Researcher: The target is ZapA, a cell division protein from Gammaproteobacteria, and the binder is a 75-residue miniprotein.

The target sequence is MAETSTLTVSIMDREFRVNCPESEQQHLRDSAASLDERMREIRETGRVIGVDRIAIMAALNLASELLSTEGTSDEVADTINQSISRMQSKIEQSLNETEELDF

The starting binder is SDDEFVFNMNSPPYRLGRRLARALANGDEDGATSILIDAIEEEGLSPPELILMLLAAIRQFPVLRRRRRRRRRSS

Co-folded model of the target and the binder:
């Protein structure tokens, strides 16, 4: 029987109550701690304002890390940087067209 | 009810995070970009929902779940 219970984790000074199977709770804690560290690092730069923009930057950093696990040659690094820059530009363009937030 | 702040692994933001993880794993730049834009514009995810989406995504990759490993020390 898969027993579920509510796990409380803290991310960006917010508490989240997440129902999950007990067998997955430690992995969820580890993921939450990792995400919190990453988002707080972005916030501490002072260059990104608002949780929605911090979340976008965190997603781009995750993408960069995943792509980098394939290798770190100069050509691979340039390709990764170009991909991240294209994604960031497209997202900024779309959000500016809706005028929700100034960058 | 206490449902306002209780999420499960099938909630919409969590499912969107799994889709984001799949796009990233496949190198689907356009797909990942569309998911991020849609999260804000189409789905209108609140700040806590965006955080939950990212939690779901990072959880799919063991390498991203680990806290920073201690580097080799000269001792």

What does the site look like?

Modeller: It is mostly helical, with a strand at one edge. The binder's opening loop pairs with that strand, while its helices lie against hydrophobic patches bordered by charged residues. All the structures and outcomes here are computer predictions of binding, and none is a measurement.

Researcher: The first candidate changes the binder by Asp3Ser in the opening loop, plus Pro48Asp and Leu55Gln in helix 3. How does it fare?

Modeller: It ranks better and becomes the running best. Asp48 stays against target Phe16, as the proline does, and adds a salt bridge to target Arg14. Gln55 keeps the leucine's packing on target Ile11, Leu28, Ser31 and Ala32, while its amide allows a hydrogen bond to Ser31. Position 3 has no lasting contact either way. The new polar pairings plausibly help, though their effects cannot be separated.

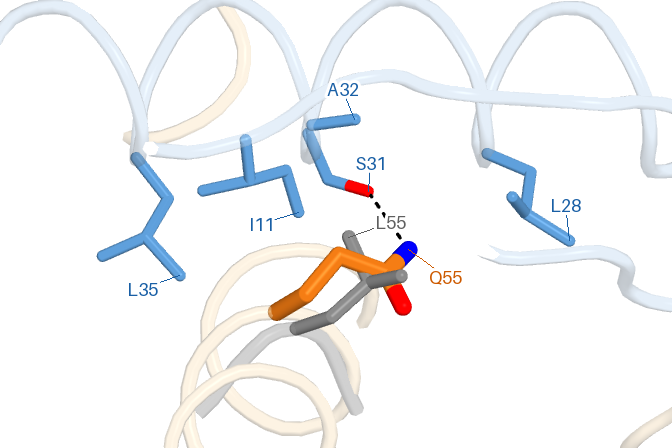
Leu55Gln is shown with the old side chain in gray, the new one in orange, and target Ile11, Leu28, Ser31, Ala32 and Leu35 in blue. Only one of the repeated predictions is pictured each time, with dashes for its possible hydrogen bonds; the text counts only contacts that most of the models share.

Researcher: What about Leu52Met, Leu64Ala and Arg68His, all in helix 3?

Modeller: The predicted effect is strongly negative. Met52 still rests on target Phe16. But Ala64 gives up the leucine's packing on target Leu62, Glu65 and Leu66 and its backbone hydrogen bond to Ser34, and His68 loses the arginine's salt bridge to target Glu65. Either loss could loosen this end of the helix.

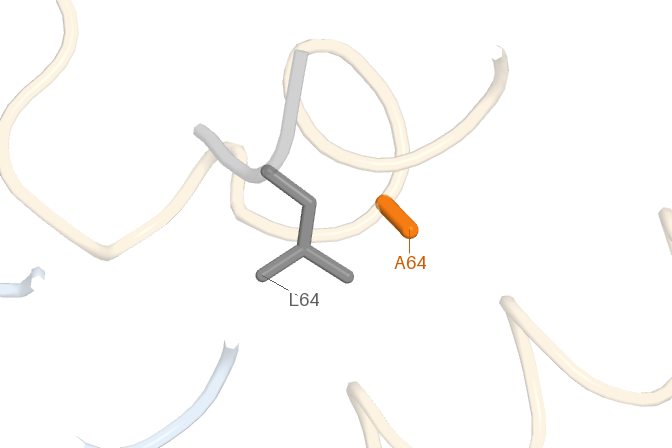
Leu64Ala is shown with the old binder laid onto the new pose and no target residue near enough to draw.

Researcher: And Ile58Leu, midway along that helix?

Modeller: That ranks lower. Leu58 keeps the isoleucine's contacts with target Ser31, Leu35 and Leu62 and adds Ser34, but binder Leu24 and Leu64 each lose some packing. The two side chains are isomers, so the branching pattern may be what matters.

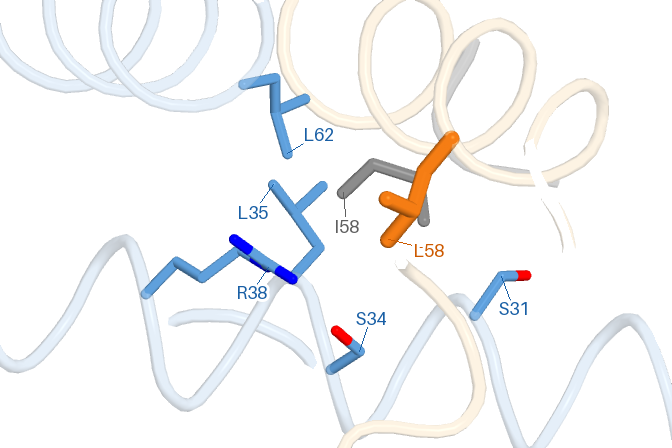
Ile58Leu is shown with target Ser31, Ser34, Leu35, Arg38 and Leu62.

Researcher: How does Leu64Glu do?

Modeller: It ranks worse than the running best. Glutamate holds none of the leucine's contacts, and packing shifts elsewhere in the interface. A carboxylate is probably a poor partner for target Leu62 and Leu66, particularly with acidic Glu65 alongside.

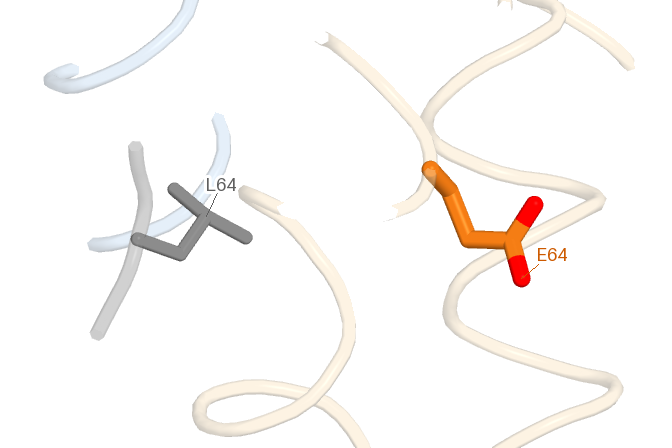
Leu64Glu is shown with the old binder superimposed on the new pose and no target residue within drawing range.

Researcher: What happens with Phe7Tyr in the opening loop?

Modeller: The ranking is essentially unchanged, and the running best stays. Both residues form backbone hydrogen bonds with target Arg17 and Asn19. That pairing uses main-chain atoms, which may explain why an added hydroxyl matters little.

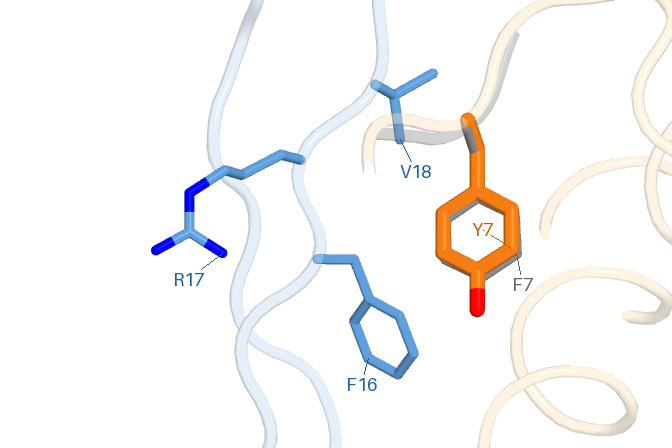
Phe7Tyr is shown beside target Phe16, Arg17 and Val18.

Researcher: And Asn26Asp, in helix 1?

Modeller: The predicted effect is neutral, so it is not kept. Neither residue settles against the target, and the new charge has no evident partner there.

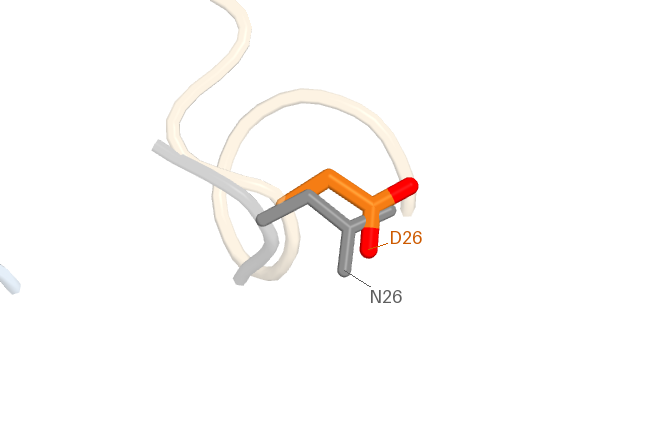
Asn26Asp is shown with no target residue close enough to draw.

Researcher: Suppose Ile37Lys in helix 2 is combined with Leu54Phe and Leu64Met?

Modeller: That candidate ranks far lower, and no reliable bound arrangement emerges. In the running best, Ile37 lies on target Ile91 and Ser94, Leu54 on target Leu35, Ala55 and Ala59, and Leu64 on the patch around target Leu62. A charge, a bulky ring and a more flexible chain arrive together at these packing positions, so the cause is unresolved.

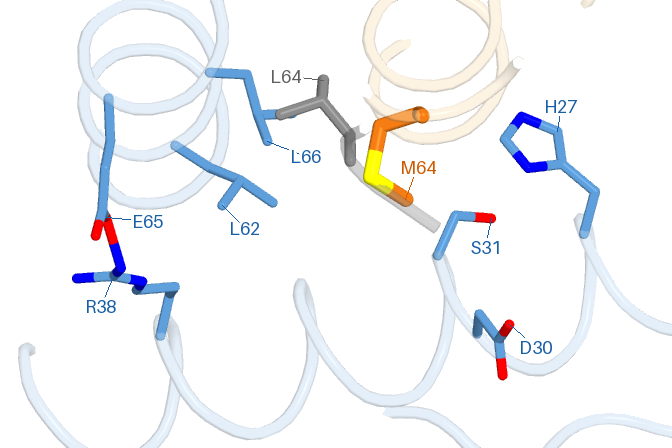
Leu64Met is shown with target His27, Asp30, Ser31, Arg38, Leu62, Glu65 and Leu66.

Researcher: What do Ile51Ser, Leu52Tyr and Arg65Ile do in helix 3?

Modeller: Together they rank much worse. Ile51 reaches target Ile11, Phe16, Met39 and Val51, whereas the small, polar serine retains only Phe16. Tyr52 adds target Val18 to its Phe16 contact, and Ile65 keeps the arginine's packing but cannot hydrogen-bond to target His27. An underfilled hydrophobic pocket around position 51 is a likely contributor, though that substitution is not isolated.

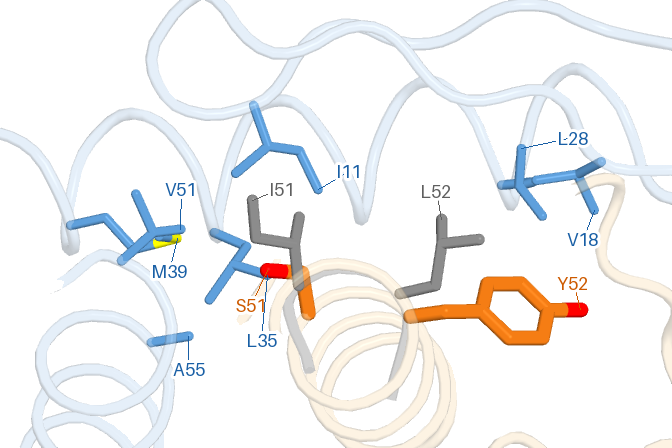
Ile51Ser and Leu52Tyr are shown with target Ile11, Val18, Leu28, Leu35, Met39, Val51 and Ala55.

Researcher: How about Phe7Leu, Glu29Lys in helix 2, and Leu54Asn?

Modeller: Their predicted effect is large and negative. Leu7 preserves the strand pairing. Glu29 has a salt bridge to target Arg86 and a hydrogen bond to Ser83; lysine loses both and moves to target Leu67 and Val76. Binder Asp30 also loses its salt bridge to target Lys90. Asn54 hydrogen-bonds to the backbone of target Ala55, but puts a polar group against Leu35 and Ala59. Both the charge reversal and that polarity could be costly.

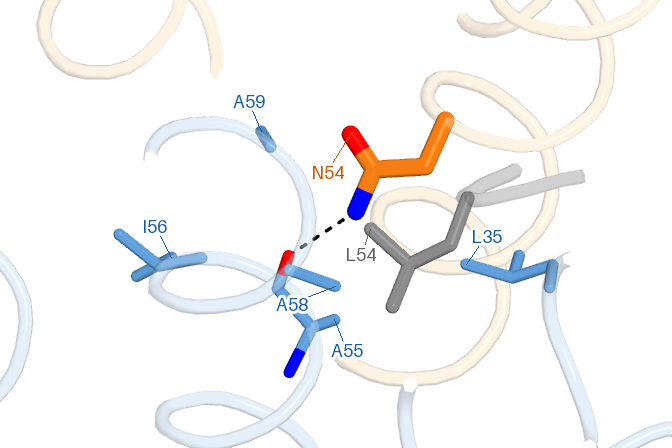
Leu54Asn is shown with target Leu35, Ala55, Ile56, Ala58 and Ala59.

Researcher: And Phe7Trp with Asp48Glu and Leu50Phe?

Modeller: This one ranks lower. Trp7 keeps the backbone pairing, and Glu48 keeps the salt bridge to target Arg14. Phe50 trades the leucine's contact with target Asp52 for Ala55, Ile56 and Ala59, while binder Ile51 loses target Val51. The larger ring may displace its neighbour, but the contacts give no clear explanation.

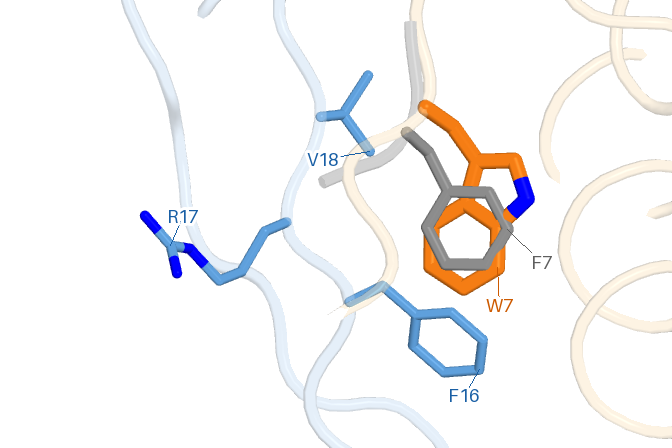
Phe7Trp is shown beside target Phe16, Arg17 and Val18.

Researcher: What is the outcome for Leu64Arg?

Modeller: It ranks far worse. Arginine only grazes target Glu65 and Leu66, where leucine packs on both and on Leu62, and binder Arg65 lets go of target His27. Since either charge fares poorly here, the leucine's nonpolar fit seems more useful than a potential pairing with Glu65.

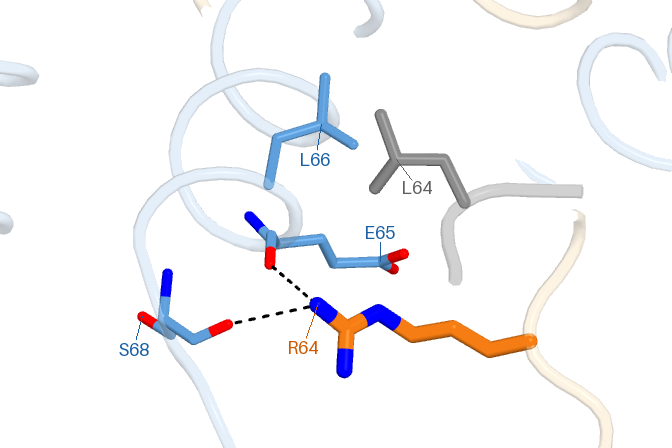
Leu64Arg is shown with target Glu65, Leu66 and Ser68, with the old binder laid onto the new pose.

Researcher: What about Leu36Ile in helix 2?

Modeller: The predicted effect is positive, and this becomes the running best. Leucine touches target Ala59 and Ile91; isoleucine keeps Ile91 and exchanges Ala59 for the larger Ile56 and Leu60. The surroundings adjust too, with binder Leu24 leaving target Ala63 and Leu66 to join binder Ala32 on target Met87. Branching nearer the backbone appears to seat this helix better among the hydrophobic side chains.

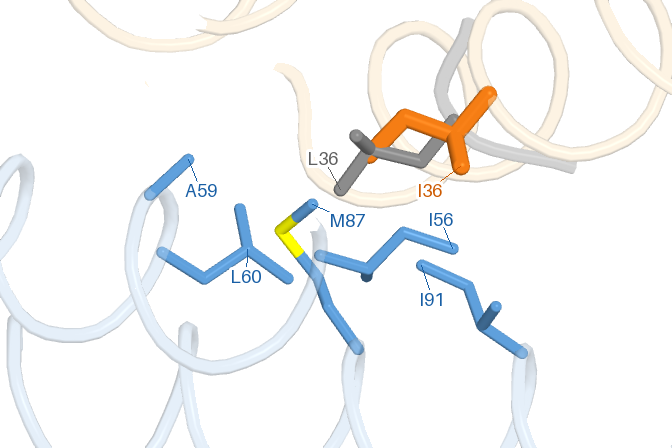
Leu36Ile is shown with target Ile56, Ala59, Leu60, Met87 and Ile91.

Researcher: Does Glu4Ala, near the binder's N-terminus, change anything?

Modeller: It ranks about level and is not carried forward. Neither side chain has a persistent target contact in this comparison, so there seems little to lose or gain.

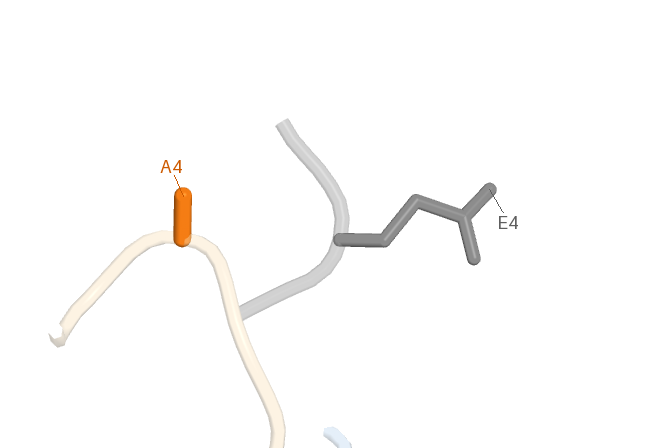
Glu4Ala is shown with the old binder laid onto the new pose and no target residue near enough to appear.

Researcher: And Glu41Phe, toward the end of helix 2?

Modeller: That ranks much lower, with no dependable placement of the binder. In the running best, binder Glu41 hydrogen-bonds to target Thr98. Phenylalanine cannot replace that bond, and its ring may be awkward at this polar edge, although the uncertain pose leaves the mechanism open.

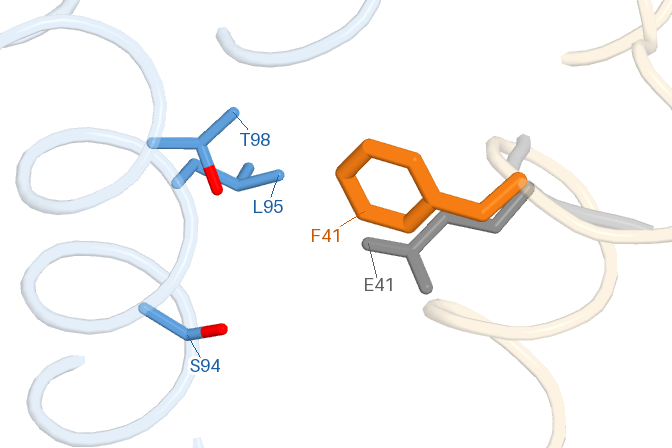
Glu41Phe is shown with target Ser94, Leu95 and Thr98.

Researcher: How does the combination of Ile51Phe, Leu52Gln and Arg65Trp fare?

Modeller: It ranks far worse, and the complex is too uncertain to read new contacts from. Beforehand, Ile51 nestles among target Ile11, Arg14, Phe16 and Met39, Leu52 rests on target Phe16, and Arg65 merely brushes target His27. Crowding at 51 or lost hydrophobic cover at 52 could contribute, and the tryptophan cannot be ruled out.

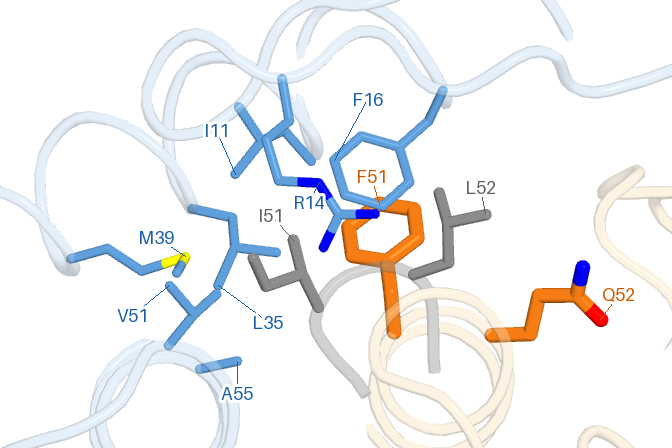
Ile51Phe and Leu52Gln are shown with target Ile11, Arg14, Phe16, Leu35, Met39, Val51 and Ala55.

Researcher: What does Ile58Phe do?

Modeller: Its predicted effect is sharply negative. Isoleucine now lies on target Ala59, Leu62 and Ala63, and phenylalanine touches the same residues, so the contacts alone do not explain the drop. With leucine also ranking lower here, the position seems to need isoleucine's particular shape.

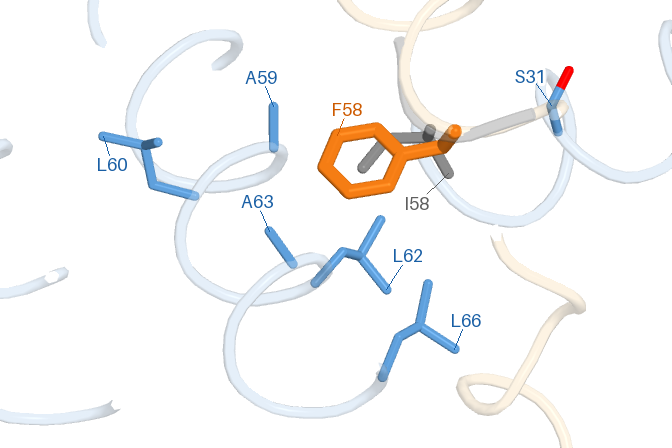
Ile58Phe is shown with target Ser31, Ala59, Leu60, Leu62, Ala63 and Leu66.

Researcher: And Ala32Met in helix 2?

Modeller: The candidate ranks worse. Alanine sits against target Met87, while methionine reaches to target Ala63 instead. Binder Ile36 loses target Leu60, and binder Glu41 loses its bond to target Thr98. The longer side chain probably nudges the helix out of position.

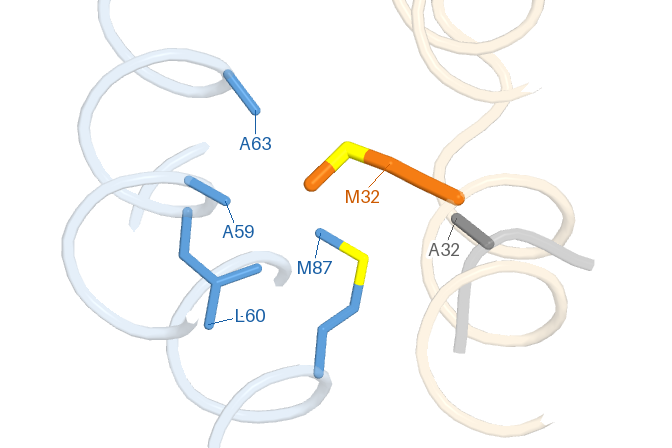
Ala32Met is shown with target Ala59, Leu60, Ala63 and Met87.

Researcher: What about Asp2Pro and Phe7Tyr in the opening loop, with Phe61Leu in helix 3?

Modeller: These rank higher, giving a new running best. Position 2 has no stable target contact before or after, and Tyr7 keeps the strand pairing. Leu61 retains target Ala63 and Leu66 but drops the phenylalanine's contact with Leu67, while binder Arg59 gains packing on target Ser31. Phe7Tyr is neutral alone in an earlier background, which points tentatively to a better fit at 61 or a stiffer loop from the proline.

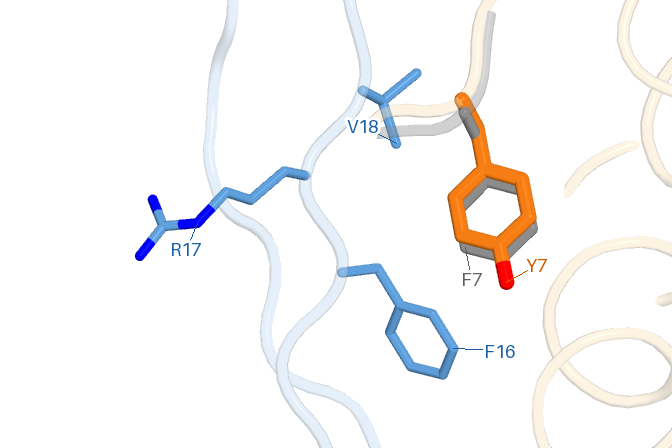
Phe7Tyr is shown alongside target Phe16, Arg17 and Val18.

Researcher: And Pro47Asp, at the start of helix 3?

Modeller: The ranking hardly moves, so proline stays. It only skims target Arg14 and Val51. Aspartate packs on Val51 but brings its charge close to target Asp52, while binder Arg65 gains a hydrogen bond to target Thr72. The gains and the repulsion may cancel.

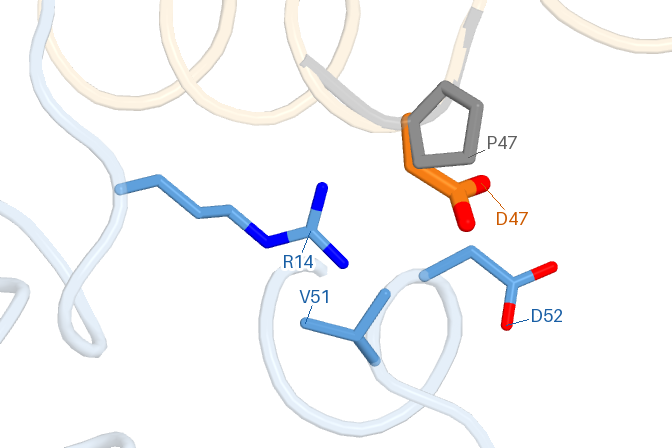
Pro47Asp is shown with target Arg14, Val51 and Asp52.

Researcher: Which design comes out best overall?

Modeller: The one carrying Asp2Pro, Asp3Ser, Phe7Tyr, Leu36Ile, Pro48Asp, Leu55Gln and Phe61Leu. It ranks far better than the start, and its interface is predicted with confidence.

Its sequence is SPSEFVYNMNSPPYRLGRRLARALANGDEDGATSIIIDAIEEEGLSPDELILMLQAAIRQLPVLRRRRRRRRRSS

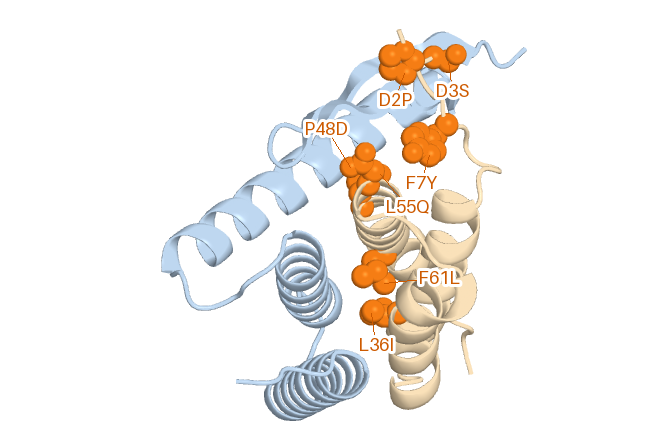
The whole final complex is shown with the target in pale blue, the binder in pale orange, and side chains that differ from the start as orange spheres.

Researcher: So what does this target want from a binder?

Modeller: The predictions favor a closely fitted, largely aliphatic core. The clearest evidence is for binder Ile36 against target Ile56, Leu60 and Ile91, binder Ile58 against target Ala59, Leu62 and Ala63, and a small Ala32 beside target Met87. Leucine is also preferred over charged residues at 64, though it has no steady contact in the best design. Binder Ile37, Ile51, Leu52, Leu54 and Leu61 extend the core, but their evidence comes from combined substitutions.

Around that core, the predictions favor matched polar partners: binder Glu41 with target Thr98 and, less certainly, binder Asp48 with target Arg14, Gln55 with target Ser31, and Glu29 and Asp30 with target Arg86 and Lys90. Binder position 7 pairs with the target strand through its backbone, and phenylalanine and tyrosine serve about equally. They disfavor aromatic rings at 41 and 58, extra bulk at 32 and charge at 64, and they suggest caution over polar residues in the core or a positive charge at 29.